The target is a general stress protein from Nitriliruptoria, possibly a single domain of it, and the binder is a nanobody.

Target sequence: MSDDARTLDEVLEGERIAMLVTPDQRARPMAILDHEGVRLWFLTNRGAEWVDELATPTPMTVAISDPQDATFVSLTGTARTSSDRALIGRLWSPSLEAWFDGPDDPDVVALEVEVIEGEYWDGPGTGVGRTLRGLAGALTGEGRRTMGEQGDVTT

Starting nanobody: QVQLVESGGGSVQAGGSLRLSCAASGNISDISMGGWFRQGPGKEREGVASITTRKGVTYYTDSVKGRFTISQDNAKNTIYLQMNSLKPEDTAMYFCAGSEFFIPDWEEVELYSYWGRGTQVTVSS

Backbone model:
Amino acid sequence: MSDDARTLDEVLEGERIAMLVTPDQRARPMAILDHEGVRLWFLTNRGAEWVDELATPTPMTVAISDPQDATFVSLTGTARTSSDRALIGRLWSPSLEAWFDGPDDPDVVALEVEVIEGEYWDGPGTGVGRTLRGLAGALTGEGRRTMGEQGDVTT
Amino acid sequence: QVQLVESGGGSVQAGGSLRLSCAASGNISDISMGGWFRQGPGKEREGVASITTRKGVTYYTDSVKGRFTISQDNAKNTIYLQMNSLKPEDTAMYFCAGSEFFIPDWEEVELYSYWGRGTQVTVSS
């Protein structure tokens, strides 16, 4: 027994790809371009219908399944799109030139997910998720045991 | 939703050619990259070629470079795979795939959200 619960940044180390689940229950793979604190960032195409139709902010589930590293993550939070060119420039990679004319291309937008609750599994099948350290849900342990919800009672 | 339908498979002698087609329908504006994958007997599904729908940038696995050409006709919402100089090792079920996202690794199967049912290509000696 050790209180070595991990932060979001620690759990995401080495993870390249997440499944993003929108309120319509569709899941889409996206490259994780950066993460810091409770936030993840992605770049996407505003010209896609699913992006154009997003409410901002919108509820979003982010899931990671990495069986090679035995790491599985479930995150609940909210997503926002942003056309902030400084942000997009910091996330930019030359490999994206296969799809866009550069970080100033009006069709490229950032998608920022702010995580509210999260669980992870990083060992041989215990069947019990561990709560990420440093999220609000971790401070109300009885309300969050892998099944309980408290994040939707705030307003 | 996007639906993908492959056609053009069949049997051919080594050295021959086939052209595969993949017709897309539905929310096609959601597709950022189309591709062809194949699965041979006793093998895992592998990437063959991909094309970005917006700019037409192409990628190929090494074993097909110079022999296969991926192309698109956006007016018909169709991508093609022209396969020349076919070899017995090209025998496989060929799948069309589509992705809604920017994929740094064009050959990663998990990054493609839409799949056709496949078309068989058989190359005999």

The site spans strands around target R28 and T44, helical stretches around W50 and W99, and neighbouring loops. Numbering runs sequentially along each chain, without an antibody scheme. All structures and binding outcomes here are computed, not measured. Each variant is built on the running best, initially the starting nanobody, and compared with it.

Problem: Could you advise me whether T52->S in CDR2 with F102->P in CDR3 weakens or strengthens the predicted grip?

Solution: It weakens it. Binder T52 hydrogen-bonds to the backbone of target A98 and rests against A98 and W99; serine keeps only the W99 contact. Proline at 102 still meets target W99 and F100 but gives up T44 and N45. Either loss could be responsible.

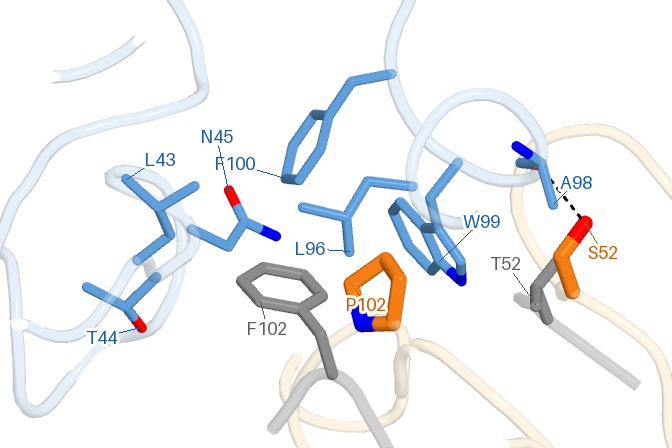
F102->P and T52->S near target T44, A98, W99 and F100, with old side chains gray, new ones orange and target residues blue. In every panel, a dashed line is a polar contact in that particular model; a bond that most other predictions lack is treated as absent in the text.

Problem: Tell me whether R54->K with Y59->M, both in CDR2, affects predicted binding.

Solution: It seems to: binding weakens. Lysine preserves arginine's salt bridges to target D105 and D107 but loses its hydrogen bond to the W99 backbone, as does binder S32. Methionine drops the tyrosine's faint contact with target A98. Keeping the charge is apparently not enough.

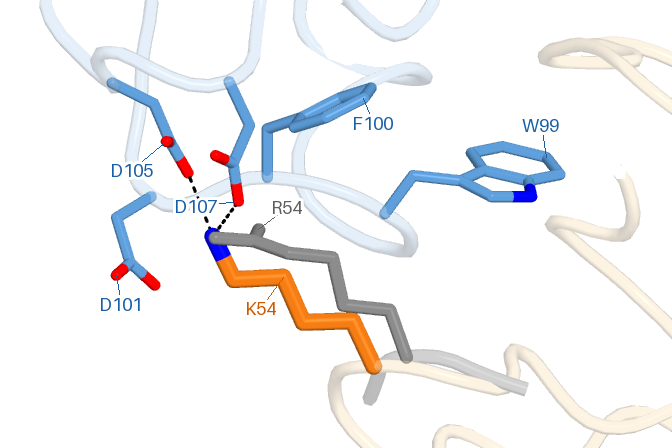
R54->K beside target W99, D105 and D107.

Problem: Does T52->S with F101->Y in CDR3 hurt predicted binding?

Solution: Yes, badly. Binder F101 lies against target P29 and M30, where an added hydroxyl might be hard to accommodate, and T52 is again shortened. The variant cannot be placed reliably on the target, so contacts cannot reveal the cause.

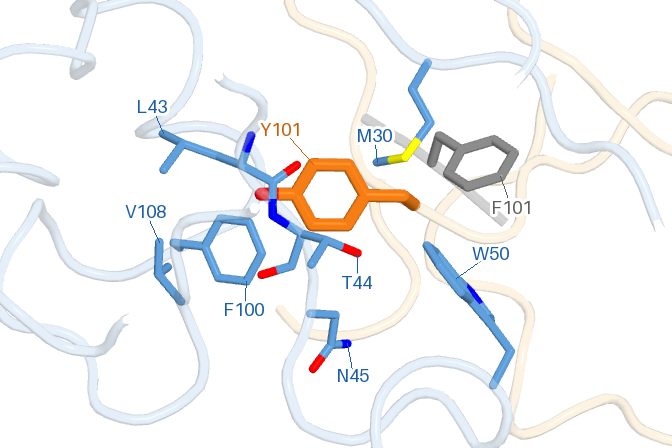
F101->Y near target M30, L43 and W50.

Problem: Is S32->N in CDR1 with F101->A harmful or helpful to the modelled complex?

Solution: Very helpful, and this becomes the running best. Asparagine retains the backbone hydrogen bond to target W99. Alanine still touches target P29 and leaves M30, which binder F102 now reaches, while binder I103 gains target I17. Removing the ring may let CDR3 settle better, though the asparagine could share the credit.

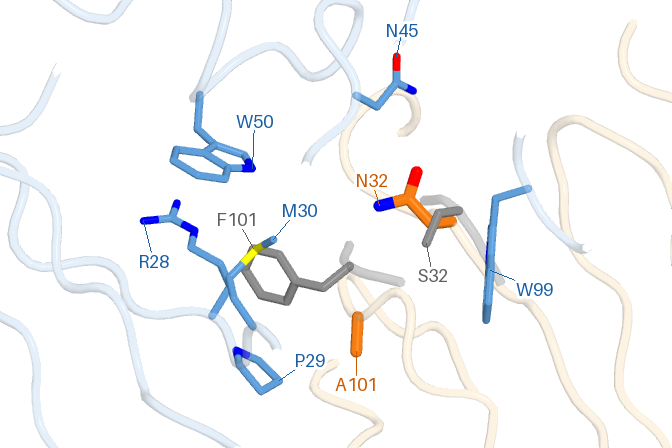
F101->A and S32->N with target P29, M30, N45 and W99.

Problem: Claim: the variant with D30->S in CDR1 and E100->V in CDR3 is predicted to bind about as well as the running best. True or false?

Solution: False; it is predicted to bind far worse. Binder D30 pairs with target R26 and hydrogen-bonds to the E49 and W50 backbone, whereas serine only grazes the area. Valine touches target R28 but cannot form glutamate's salt bridges to R26 and R28. These arginines probably favor acidic partners.

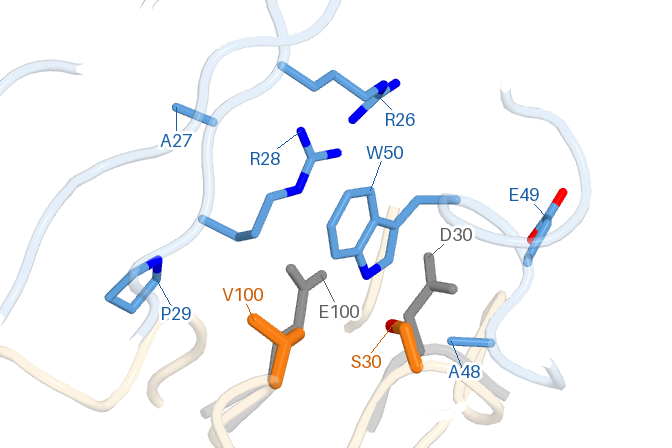
E100->V and D30->S facing target R26, R28, E49 and W50.

Problem: Does R54->G with S113->T in CDR3 weaken or strengthen the predicted grip?

Solution: It weakens it. Glycine forfeits all of arginine's contacts with target W99, F100, D105 and D107. Position 113 stays at the fringe, near target P29, so the missing side chain is the likelier cause.

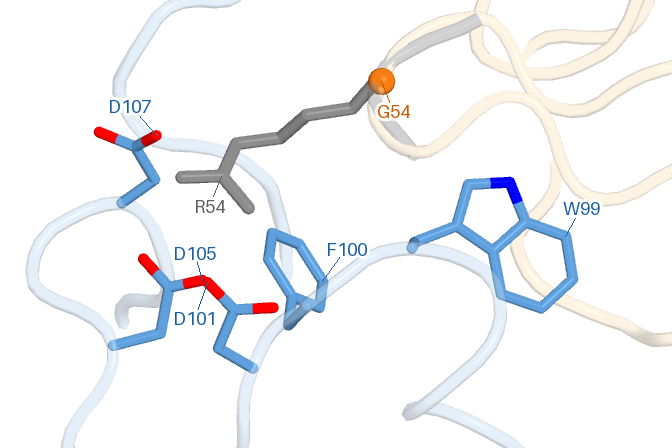
R54->G near target W99, F100, D105 and D107.

Problem: Tell me whether R54->Y with F102->L affects predicted binding.

Solution: It doesn't appear to, and the running best stands. Tyrosine abandons arginine's contacts and merely brushes target N45. Leucine keeps target T44, W99 and F100 but releases M30 and N45, and binder N32 gains a hydrogen bond to N45. A gain may be offsetting a loss.

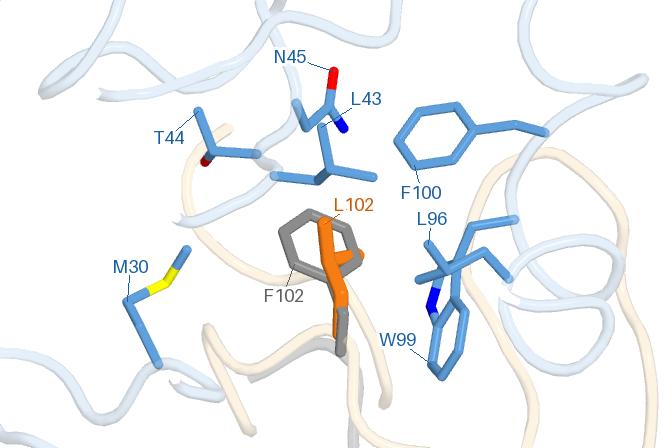
F102->L among target T44, N45, W99 and F100.

Problem: Does D30->N with L111->M in CDR3 hurt predicted binding?

Solution: Yes, it does. Asparagine keeps the hydrogen bonds to target E49 and W50 but lacks the charge to pair with R26. Methionine adds target M30 to leucine's I17 and P29, yet binder F102 loses M30, I103 loses I17, and D105 loses its salt bridge to target R16. The lost charge or the CDR3 rearrangement could explain the decline.

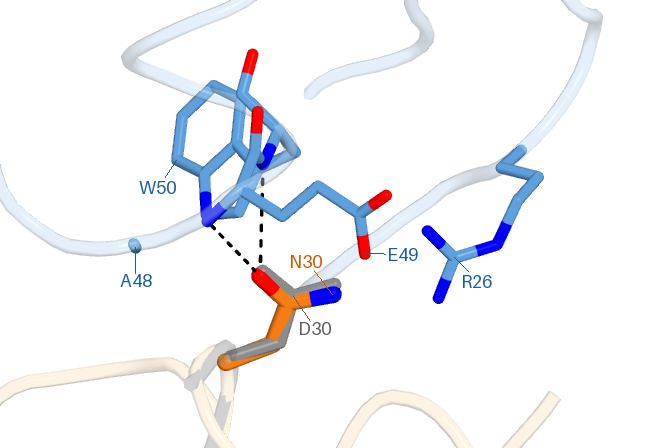
D30->N beside target R26, E49 and W50.

Problem: Is S29->P in CDR1 with D105->H in CDR3 harmful or helpful to the modelled complex?

Solution: Harmful. Proline loses serine's hydrogen bond to the target E49 backbone, and neighbouring binder D30 loses its bonds to E49 and W50, suggesting a distorted loop. Histidine only skims target R16, where aspartate makes a salt bridge.

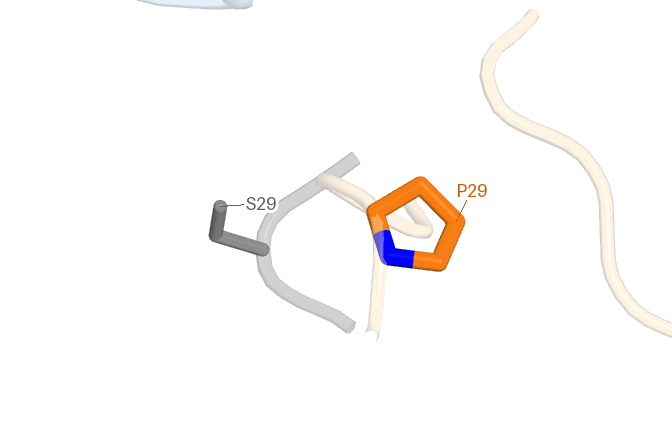
S29->P, with the old binder laid onto the new pose and no target residue near enough to draw.

Problem: Claim: F102->V with D105->Q leaves predicted binding about equal. True or false?

Solution: False; the variant is predicted to bind better and becomes the running best. Valine retains only target W99 from phenylalanine's broad contact, and glutamine hydrogen-bonds to target R16 in place of the salt bridge. As with leucine at 102, binder N32 gains a hydrogen bond to target N45, perhaps because the ring no longer crowds it.

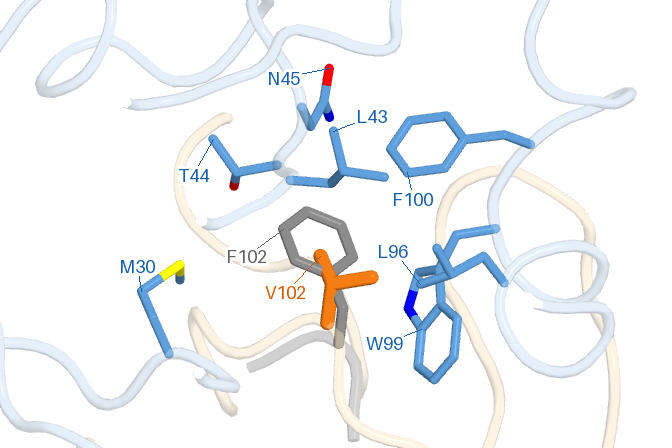
F102->V near target T44, N45, W99 and F100.

Problem: Could you advise me whether I103->S with L111->W, both in CDR3, weakens or strengthens the predicted grip?

Solution: It strengthens it, giving a new running best. Tryptophan covers target I17, M30 and A31, the nonpolar patch that binder I103 previously occupies. Serine instead hydrogen-bonds to target S95 and lies against L96 and W99. The replacements look complementary, with the large ring taking over the patch as the small polar residue meets the helix, but neither is tested alone.

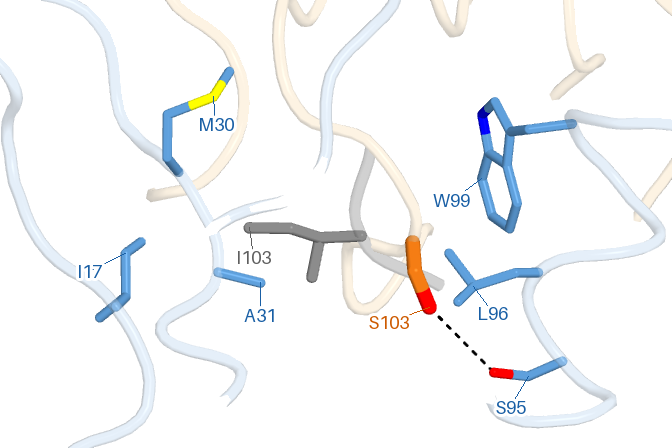
I103->S with target I17, M30, A31, S95, L96 and W99.

Problem: Tell me whether R54->M with S113->T affects predicted binding.

Solution: It doesn't appear to, so neither is kept. Methionine loses the salt bridges and backbone hydrogen bond but nestles against target N45, W99, F100 and D107, while position 113 stays peripheral. Compared with the earlier glycine variant, this suggests that packing can substitute for charge here, although the surrounding binder now differs.

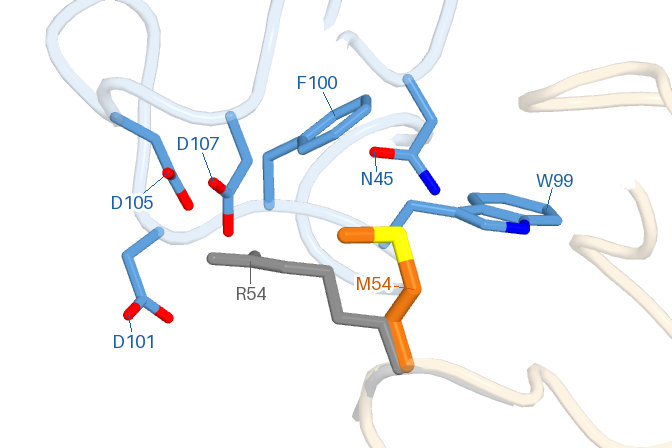
R54->M against target N45, W99, F100 and D107.

Problem: Does R54->N with Y59->F hurt predicted binding?

Solution: No, it is essentially unchanged, and the running best stays. Asparagine keeps the hydrogen bond to the target W99 backbone and touches that residue, without any salt bridge. Phenylalanine, like tyrosine, only brushes target A98. Again the charge at 54 looks dispensable.

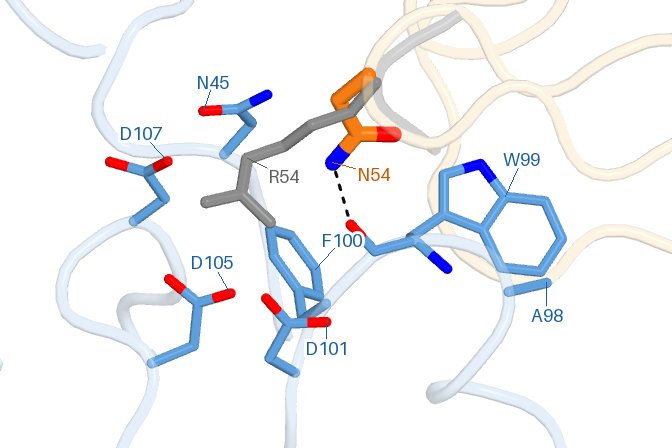
R54->N near target W99, D105 and D107.

Problem: Is S29->N with V102->I harmful or helpful to the modelled complex?

Solution: Neither; it is roughly neutral and is not carried forward. Isoleucine meets target L43, T44, W99 and F100, just as valine does in the running best. Asparagine loses serine's hydrogen bonds to the target G47 and E49 backbone, so these seem inessential.

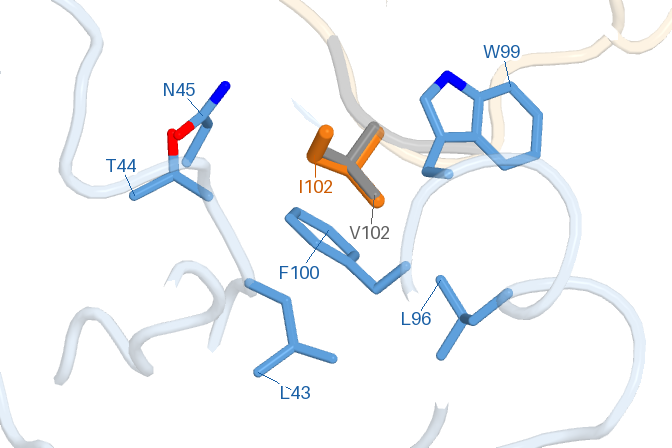
V102->I among target L43, T44, W99 and F100.

Problem: Claim: T52->W with R54->K leaves predicted binding about equal. True or false?

Solution: False; the variant is predicted to bind far worse, and no trustworthy arrangement of the complex emerges. Binder T52 sits snugly against target A98 and W99, probably leaving no room for tryptophan. Lysine at 54 also appears in an earlier weaker variant, so it may contribute.

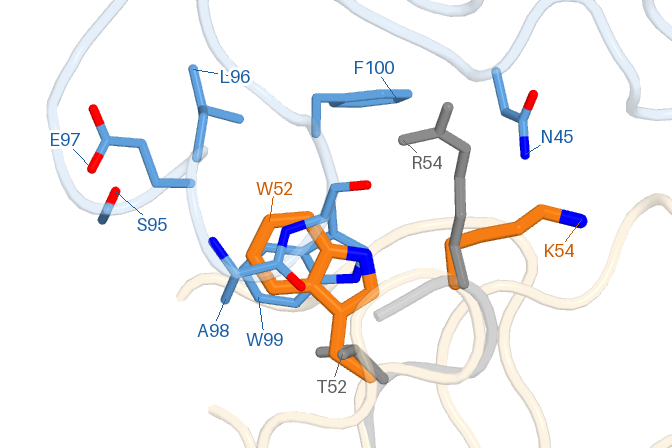
R54->K and T52->W laid onto the earlier design's pose, near target E97, A98, W99 and F100.

Problem: Does N32->P with E100->D weaken or strengthen the predicted grip?

Solution: It weakens it greatly. Proline, which has neither a backbone NH nor a polar side chain, loses the hydrogen bonds to target W99 and N45, and binder N27 and S29 let go of target E49. Aspartate keeps glutamate's charge and still touches target R28, but loses the salt bridge, presumably because it is shorter.

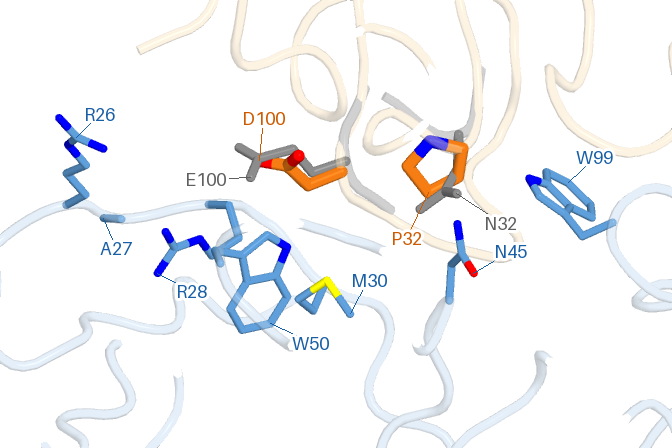
E100->D and N32->P with target R28, N45 and W99.

Problem: Tell me whether S29->G with V102->D affects predicted binding.

Solution: It seems to: binding weakens sharply. Glycine loses the hydrogen bonds to target G47 and E49, a loss tolerated with asparagine. Aspartate hydrogen-bonds to target T44 but leaves L43, W99 and F100, and binder S103 also loses W99. A charge in this nonpolar pocket is the likelier culprit, though glycine may loosen CDR1 too.

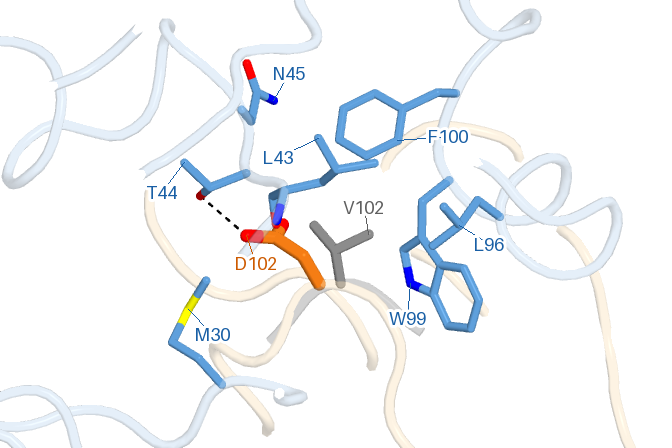
V102->D among target L43, T44, W99 and F100.

The best design overall carries S32->N, F101->A, F102->V, I103->S, D105->Q and L111->W. It is predicted to bind far better than the starting nanobody, with a confidently modelled interface.

Final nanobody: QVQLVESGGGSVQAGGSLRLSCAASGNISDINMGGWFRQGPGKEREGVASITTRKGVTYYTDSVKGRFTISQDNAKNTIYLQMNSLKPEDTAMYFCAGSEAVSPQWEEVEWYSYWGRGTQVTVSS

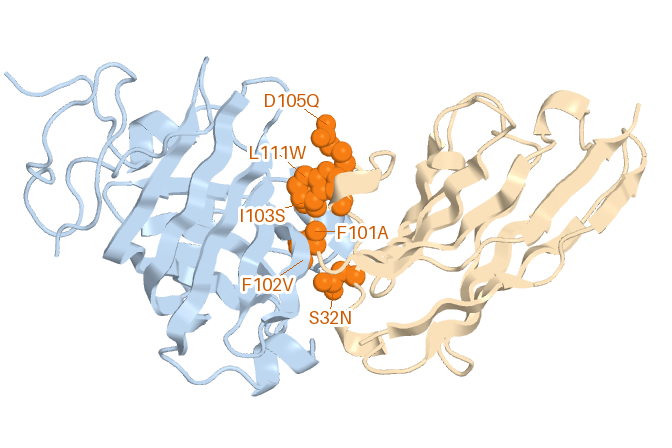
The final complex, with the target pale blue, the binder pale orange and side chains that differ from the start as orange spheres.

Because the replacements come in pairs, preferences at single positions remain inferences. The predictions favor a binder that surrounds target W99 and its neighbours, using threonine at 52, asparagine at 32, serine at 103 and a medium-sized aliphatic residue such as valine or isoleucine at 102. They also favor a small residue at 101, tryptophan at 111 over target I17, M30 and A31, glutamate at 100 to reach target R28, and aspartate at 30 beside target E49 and W50.

Glutamine at 105 serves for target R16, and position 54 accepts arginine, methionine, asparagine or tyrosine in the combinations tried. The predictions argue against proline at 29, 32 or 102, serine or tryptophan at 52, glycine or lysine at 54, tyrosine at 101, and a negative charge at 102.